Researcher: The target is the ferrous iron transporter FeoA-like domain-containing protein: MKLNQAHILQNYRITSVQEQEKIQRRLEALGILEGTKVVVLNRKSNGSTIIKVRGTRWALGNEIAEGIEVEELKG

The starting antibody Fv, numbered sequentially along each chain, is: VH: QVQLVQSGAEVKKPGASVKVSCKASGYTFTGYIMVWVRQAPGQGLEWMGDLDPGTDKTFYSENFKGRVTMTRDTSTSTVYMELSSLRSEDTAVYYCARENPALMAIDHWGQGTLVTVSS VL: DIQMTQSPSSLSASVGDRVTITCQASQDVRSILSWYQQKPGKAPKLLIYYASNLADGVPSRFSGSGSGQDYTLTISSLQPEDFATYYCLQGYSDSDTFGQGTKLEIK

Backbone model:
């Protein structure tokens, strides 16, 4: 499923990042890449998805989160 | 404190090369992207390219392709921009700048380095 | 490369005026657009990132809006210290592109 449609307070693993190369480079600098565990903390009214990656919180715009594929981790 | 300190002004002749340094401090060097932007006298800002110090990956403007090289030294937290085959229209202030990947925007700028190419 | 066209190239306005500056991209830049202020002899300063987010320390009279190809910077009540040149920057493509700049003069 896409990260912008992922459920709040659920654990996921990133399975792919379908973004332009330069955007991928920025996401990799934040630790956001294939295999990374992510928790969706919230979704703001402006469409931003708030995630937690390695203890750090990031706000991702809807269009960026749409390019990130995730799978639910069994809890 | 985030600081980007650039090397001093340069005067060059047409056909020469210039190498500008930018020493970063006050943040994790490999966690941010370094951008080079120039501004000719009385003109606007021109993106030249950028470098990810963590991966050594670069993107260059087509306007400078073949003339610009960007490198880094992680042991000194320094990036370099080298521009070759200089022309008089390359006279400009050259900025290094830090792009914050979380903002996808430049959040800090160096003081600028004036490069003058005189015939 | 994505072309960025700013409008106007220059304008004069009075203290207290509402000012708008636009950037038009030649293609969709997915809101990866930032705005910068530059005063003479100084490096630029970040105002707005991701089209509409106010950078830390920037007065709330500045705002950004837009999506796709059309973006706007607004100053709701112009102050004397807002005399400067303003630039947009798209960061969506592999090559970033500045707009040509908008010089704001205070009457």
């Amino acid at each position: 499923m896409k990260l912008n449609q992922a459920h709040i307070l659920q654990n996921y693993r990133i399975t792919s990042v379908q973004e332009q190369e330069k955007i991928q480079r920025r996401l990799e600098a934040l630790g956001i890449l294939e295999g990374t565990k992510v928790v969706v903390l919230n979704r703001k009214s402006n469409g931003s998805t708030i995630i937690k990656v390695r203890g750090t919180r990031w706000a991702l715009g809807n269009e960026i989160a749409e390019g990130i594929e995730v799978e639910e981790l069994k809890g | 404190q985030v600081q980007l300190v650039q090397s001093g002004a340069e005067v060059k002749k047409p056909g020469a090369s210039v190498k500008v340094s930018c020493k970063a401090s006050g943040y994790t060097f490999t966690g941010y992207i370094m951008v080079w932007v120039r501004q000719a006298p009385g003109q606007g800002l021109e993106w030249m390219g950028d470098l990810d110090p963590g991966t050594d990956k670069t993107f260059y403007s087509e306007n400078f392709k073949g003339r610009v090289t960007m490198t880094r030294d992680t042991s000194t937290s320094t990036v370099y921009m080298e521009l070759s085959s200089l022309r008089s229209e390359d006279t400009a202030v050259y900025y290094c700048a830090r792009e914050n990947p979380a903002l996808m925007a430049i959040d800090h700028w160096g003081q600028g380095t004036l490069v003058t190419v005189s015939s | 490369d994505i072309q960025m066209t700013q409008s106007p190239s220059s304008l004069s306005a009075s203290v207290g005026d509402r000012v708008t500056i636009t950037c038009q991209a030649s293609q969709d830049v997915r809101s990866i657009l930032s705005w910068y202020q530059q005063k003479p002899g100084k490096a630029p300063k970040l105002l707005i990132y991701y089209a509409s987010n106010l950078a830390d320390g920037v007065p709330s009279r500045f705002s950004g809006s837009g999506s796709g190809q059309d973006y706007t910077l607004t100053i709701s009540s112009l102050q004397p210290e807002d005399f400067a040149t303003y630039y947009c920057l798209q960061g969506y493509s592999d090559s970033d592109t500045f707009g040509q700049g908008t010089k704001l003069e205070i009457k």

Modeller: Every structure here is computed rather than measured, as is every gain or loss in binding.

Researcher: VL Arg30 in CDR-L1 rests against target Glu63, and VL Asp96 in CDR-L3 forms a salt bridge with target Lys22. Is VL Arg30Lys/Asp96Trp predicted to harm or help the complex?

Modeller: Help, and this mutant becomes the incumbent. VL Lys30 still meets target Glu63, which gains a hydrogen bond from VL Ser31, and VL Trp96 lies against target Lys22. An indole covering lysine's long hydrocarbon stem may outweigh the lost salt bridge, but the substitutions come together, so neither can take the credit.

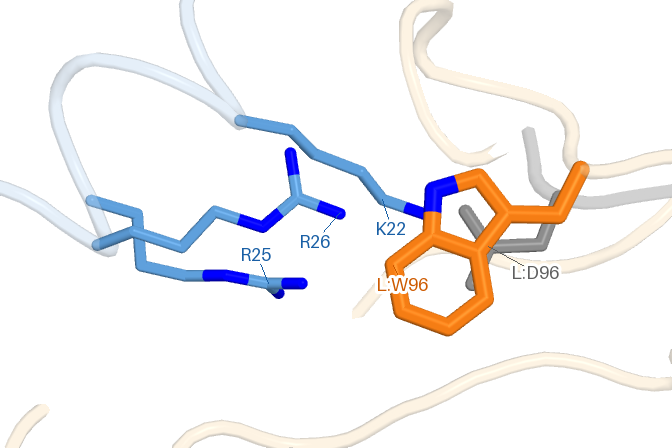
VL Asp96Trp beside target Lys22, Arg25 and Arg26, with the old side chain gray, the new one orange and target residues blue. Only one of the repeated predictions is pictured each time, with dashes for its possible hydrogen bonds; the text goes by what most predictions agree on, which may be fewer bonds.

Researcher: VH Glu99 in CDR-H3 pairs with target Arg26, while VL Ser93 in CDR-L3 only grazes target Gln20 and Lys22. Is VH Glu99Gln/VL Ser93Asp worth pursuing for binding?

Modeller: No, it is predicted to bind far worse, and its placement on the target is uncertain. Glutamine cannot balance the arginine's charge, and the new aspartate adds an acid next to VL Asp94, already close to target Glu21. Either could be responsible.

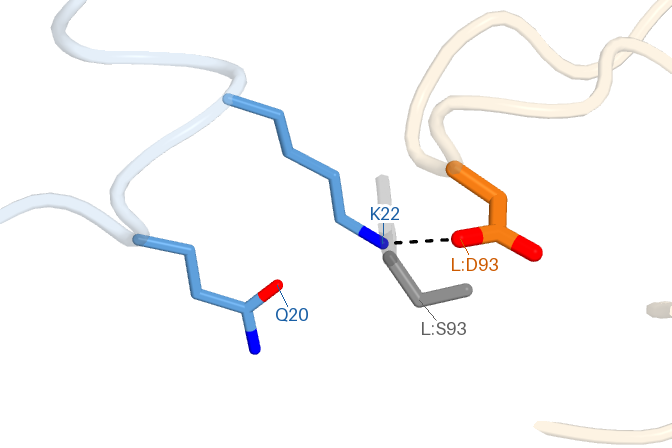
VL Ser93Asp with target Gln20 and Lys22.

Researcher: VH Asp50 in CDR-H2 makes salt bridges to target Lys22 and Arg25. Does VH Asp50Thr look favourable?

Modeller: No, predicted binding falls sharply, with no reliable docking arrangement. Threonine is similar in size but neutral, so these basic residues on the target helix probably lose a charge partner they need.

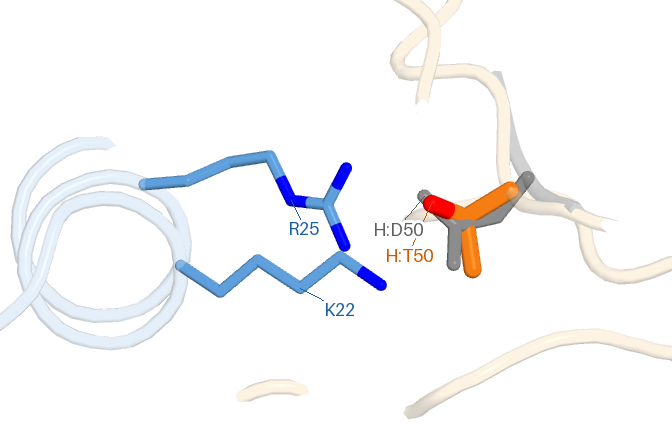
VH Asp50Thr laid onto the incumbent's pose, with target Lys22 and Arg25.

Researcher: VL Ile32 in CDR-L1 sits against target Ile23 and Ile64. Is VL Ile32Ala expected to be a worse binder than the incumbent?

Modeller: Yes, much worse, and the prediction no longer settles on a binding mode. Those target isoleucines form a hydrophobic patch where two helices meet, and a lone methyl group is probably too little to cover it.

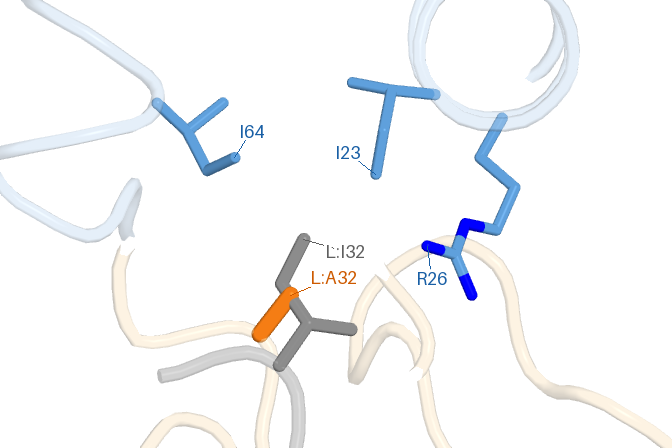
VL Ile32Ala with target Ile23, Arg26 and Ile64.

Researcher: VH Met104 in CDR-H3 nestles against target Ile23, Arg26 and Ile64. Would VH Met104Asp be expected to raise or lower binding?

Modeller: Lower it, by a wide margin, leaving the geometry in doubt. An acid might seem a good partner for the arginine, but it would replace a flexible, greasy side chain on that same hydrophobic patch, where shedding its water is probably costly.

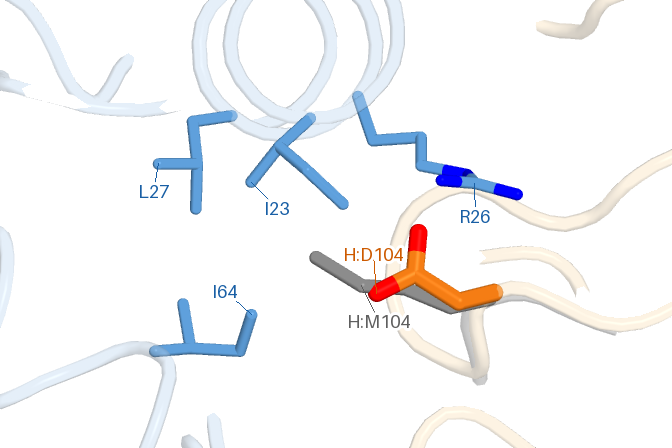
VH Met104Asp laid onto the incumbent's pose, with target Ile23, Arg26, Leu27 and Ile64.

Researcher: VH Pro101 in CDR-H3 contacts target Arg26, Ala29 and Leu30, and VH Asp50 still pairs with target Lys22 and Arg25. Is VH Asp50Ala/Pro101Lys harmful or helpful?

Modeller: Very harmful in the prediction, with no trustworthy complex to inspect. The mutant removes an acid and adds a positive charge opposite an already basic helix. That mismatch is a plausible cause, though the proline's share cannot be separated out.

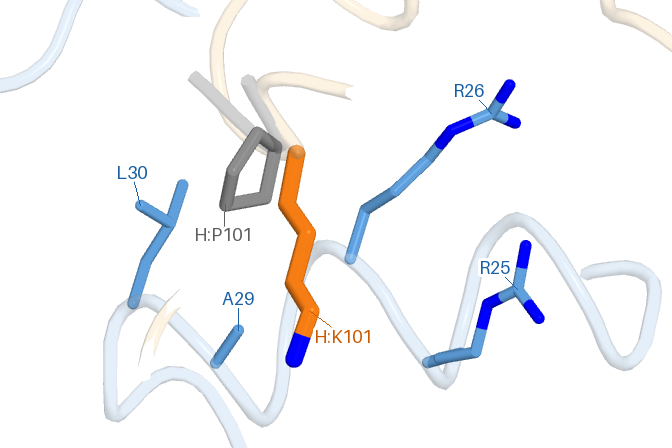
VH Pro101Lys laid onto the incumbent's pose, with target Arg25, Arg26, Ala29 and Leu30.

Researcher: The incumbent's VL Trp96 leans on target Lys22. Is VL Trp96Ser worth taking forward?

Modeller: No, its predicted binding is weaker. The serine hydrogen-bonds to target Lys22, while VH Lys57 loses its salt bridge to target Glu21. This single substitution suggests that a broad ring serves the site better than a small polar partner, and may help seat neighbouring contacts.

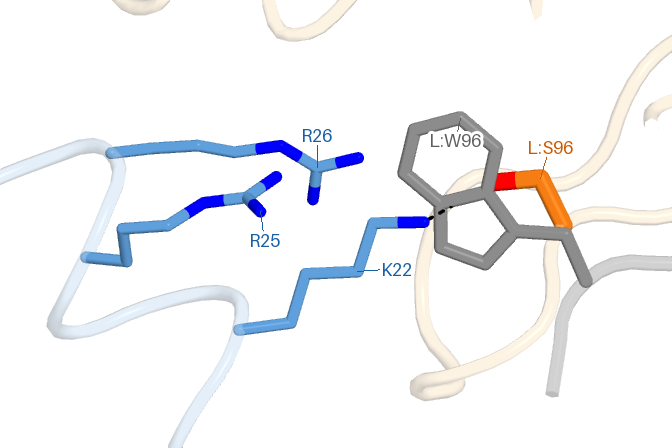
VL Trp96Ser with target Lys22, Arg25 and Arg26.

Researcher: VH Pro101 touches target Arg26, Ala29 and Leu30, and VL Ile32 touches target Ile23 and Ile64. Is VH Pro101Ile/VL Ile32Leu a favourable change?

Modeller: No, it is modelled as strongly unfavourable, and its position on the target is unresolved. Both sites stay hydrophobic, so shape may be the issue. Isoleucine lacks the proline ring that restrains the loop, and leucine branches farther from the backbone than isoleucine. Either change, or both, could spoil the fit.

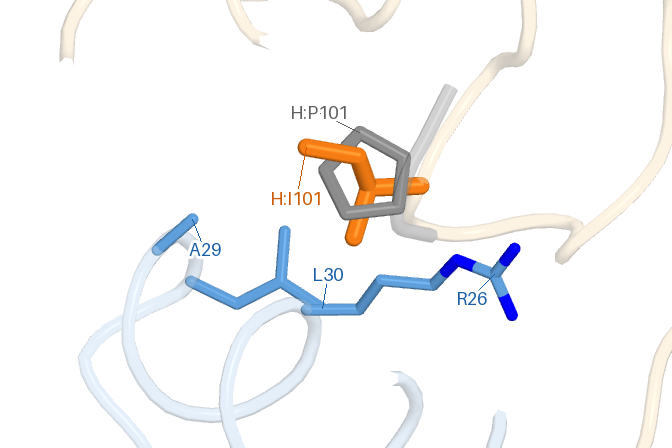
VH Pro101Ile with target Arg26, Ala29 and Leu30.

Researcher: VH Ala102 in CDR-H3 lies against target Leu30 and Trp58. Does VH Ala102Ile bind worse than the incumbent?

Modeller: Yes, far worse by prediction, with no dependable pose. The alanine sits where the target's helix meets a strand, and that spot may have room for little more than a methyl group, however hydrophobic the replacement.

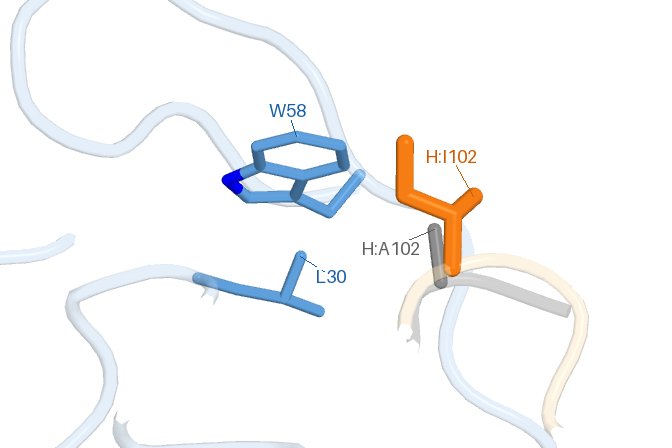
VH Ala102Ile with target Leu30 and Trp58.

Researcher: Back at VH Asp50, the partner of target Lys22 and Arg25, should VH Asp50Phe raise or lower binding?

Modeller: It is expected to lower it greatly, and the docking is again uncertain. Aromatic rings can pair with cations, but this one shows no sign of replacing the acid. Threonine, alanine in a double mutant and phenylalanine differ widely in size, so the missing negative charge is the simplest shared explanation.

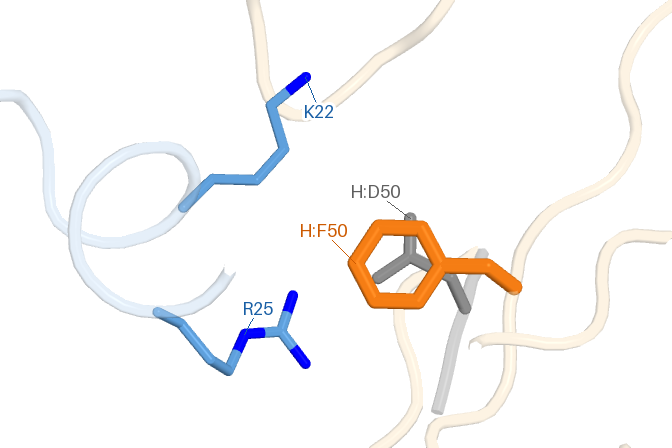
VH Asp50Phe with target Lys22 and Arg25.

Researcher: VH Phe59, at the edge of CDR-H2, spreads over target Glu21, Lys22 and Arg25. Does VH Phe59Pro harm or help the complex?

Modeller: It does considerable harm in the model, which cannot place the antibody with confidence. Proline removes the flat surface covering the stems of those charged side chains, and it may also distort the antibody's backbone.

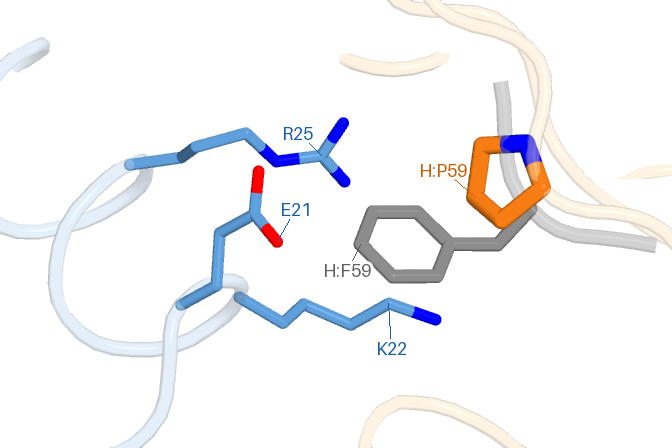
VH Phe59Pro with target Glu21, Lys22 and Arg25.

Researcher: With VH Phe59 still against target Glu21, Lys22 and Arg25, is VH Phe59Leu worth pursuing?

Modeller: No, computed binding is much poorer and the arrangement unreliable. Leucine is hydrophobic and easy on the backbone, so distortion by proline is unlikely to be the whole story. Both results point to a need for the aromatic ring's breadth.

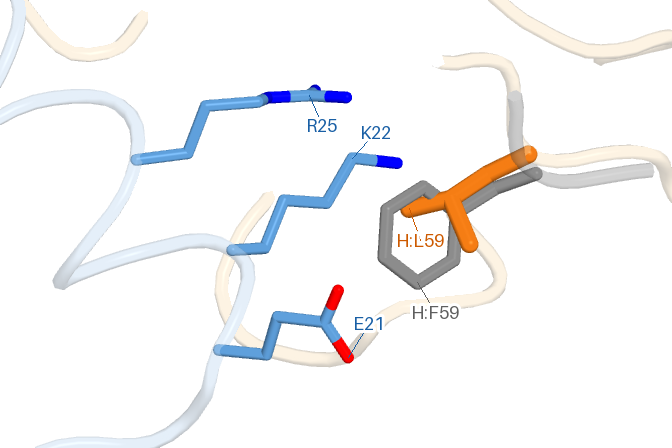
VH Phe59Leu with target Glu21, Lys22 and Arg25.

Researcher: VL Ile32 covers target Ile23 and Ile64. Would you call VL Ile32Val favourable?

Modeller: Yes, predicted binding improves, and this is the new incumbent. The valine makes only light contact with target Ile23, Arg26 and Ile64, so extra contact does not explain the gain. Perhaps it eases crowding while keeping the branch near the backbone that alanine and leucine both lack.

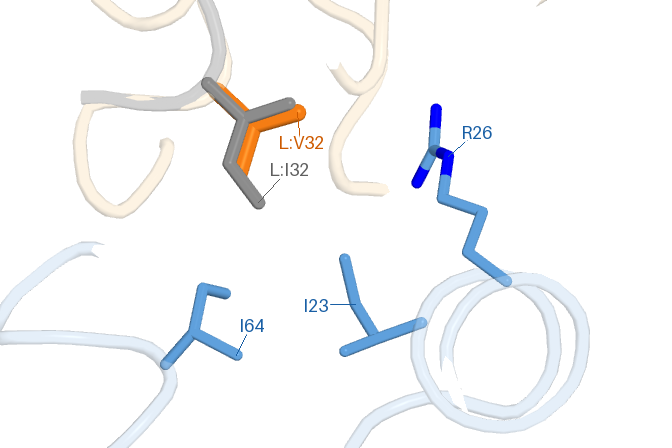
VL Ile32Val with target Ile23, Arg26 and Ile64.

Researcher: In CDR-L3, VL Tyr92 rests on target Gln20 and Ile23. VL Asp94 makes a backbone hydrogen bond to target Lys22 but sits near the like-charged target Glu21. Is VL Tyr92Arg/Asp94Leu worse than the incumbent?

Modeller: Yes, it is predicted to be far worse. The arginine touches the same residues, and the leucine keeps the backbone bond without the charge repulsion. However, VL Tyr50 in CDR-L2 loses a hydrogen bond to target Glu63. Making the loop more positive beside a basic helix, or losing the ring, may cost more than relieving the repulsion gains; the pair leaves that open.

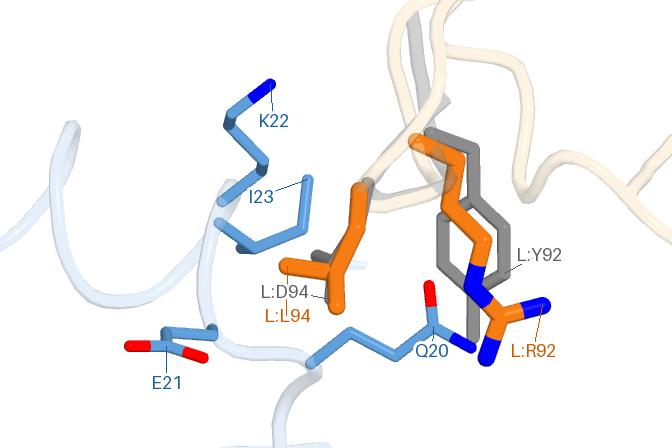
VL Tyr92Arg/Asp94Leu with target Gln20, Glu21, Lys22 and Ile23.

Researcher: VL Ser31 in CDR-L1 hydrogen-bonds to target Glu63. Would VL Ser31Ile raise or lower binding?

Modeller: Lower it steeply, according to the prediction. The isoleucine merely brushes target Gly61 and Asn62, and VL Tyr50 also loses its bond to target Glu63. A new hydrogen bond between VL Asn53 and target Asn46 evidently does not compensate. The glutamate probably needs hydroxyl partners, which a bulky nonpolar group cannot supply and may displace.

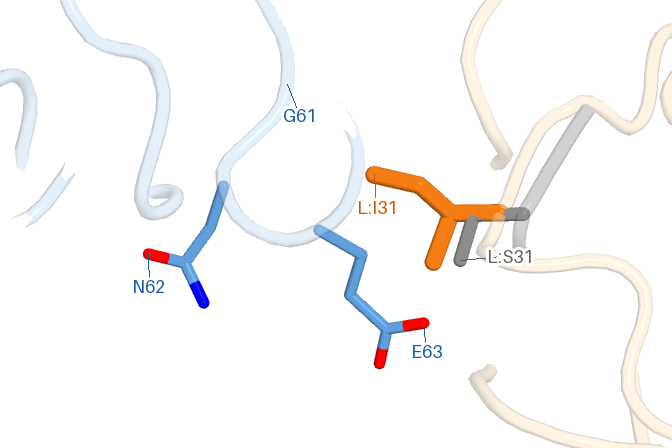
VL Ser31Ile with target Gly61, Asn62 and Glu63.

Researcher: VH Asp52 in CDR-H2 is only in slight contact with target Arg25. Is VH Asp52Tyr harmful or helpful?

Modeller: Helpful in the prediction, so it becomes the incumbent. The tyrosine packs against target Arg25, which loses its contact with VH Ile33 and its salt bridge to VH Asp50. A ring lying along the arginine, possibly in a cation–π interaction, seems to repay those losses. VH Asp50 keeps its bridge to target Lys22, which may be its more important one.

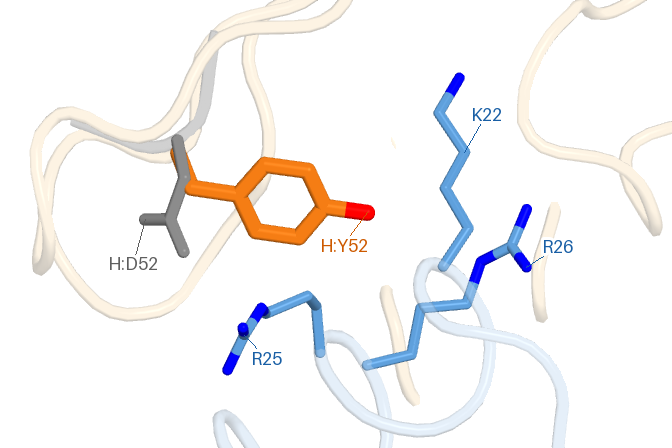
VH Asp52Tyr with target Lys22, Arg25 and Arg26.

Researcher: Which design is best overall?

Modeller: The one carrying VH Asp52Tyr and VL Arg30Lys/Ile32Val/Asp96Trp. It is predicted to bind far better than the start, with a confidently modelled interface. Its sequence is: VH: QVQLVQSGAEVKKPGASVKVSCKASGYTFTGYIMVWVRQAPGQGLEWMGDLYPGTDKTFYSENFKGRVTMTRDTSTSTVYMELSSLRSEDTAVYYCARENPALMAIDHWGQGTLVTVSS VL: DIQMTQSPSSLSASVGDRVTITCQASQDVKSVLSWYQQKPGKAPKLLIYYASNLADGVPSRFSGSGSGQDYTLTISSLQPEDFATYYCLQGYSDSWTFGQGTKLEIK

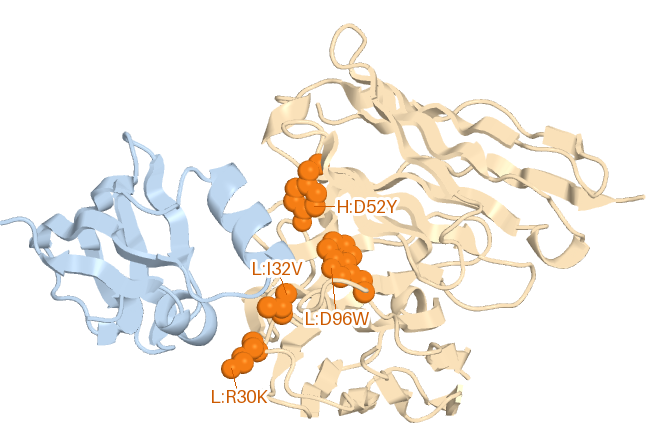
The whole final complex, with the target pale blue, the binder pale orange and side chains that differ from the start as orange spheres.

Researcher: What does this target want from a binder?

Modeller: On the target's basic helix, the predictions favour well-placed acids together with aromatic rings. VH Asp50 pairs with target Lys22, and VH Glu99 with target Arg26, although the latter acid is only changed in a double mutant. VH Tyr52 covers target Arg25, VH Phe59 covers target Glu21 and Lys22, and VL Trp96 covers target Lys22 and Arg26.

On the hydrophobic surface, they favour nonpolar side chains of the proper size: VH Met104 and VL Val32 near target Ile23 and Ile64, and the small VH Ala102 against target Leu30 and Trp58. Target Glu63 is served by the hydroxyls of VL Ser31 and Tyr50, with VL Lys30 alongside. VH Pro101 and VL Tyr92 are prudent to keep, though neither is tested alone.

The predictions argue against removing the acid at VH position 50, giving up the rings at VH position 59 or VL position 96, putting charge on the hydrophobic patch, shrinking VL position 32 to alanine, and adding hydrophobic bulk at VH position 102 or VL position 31.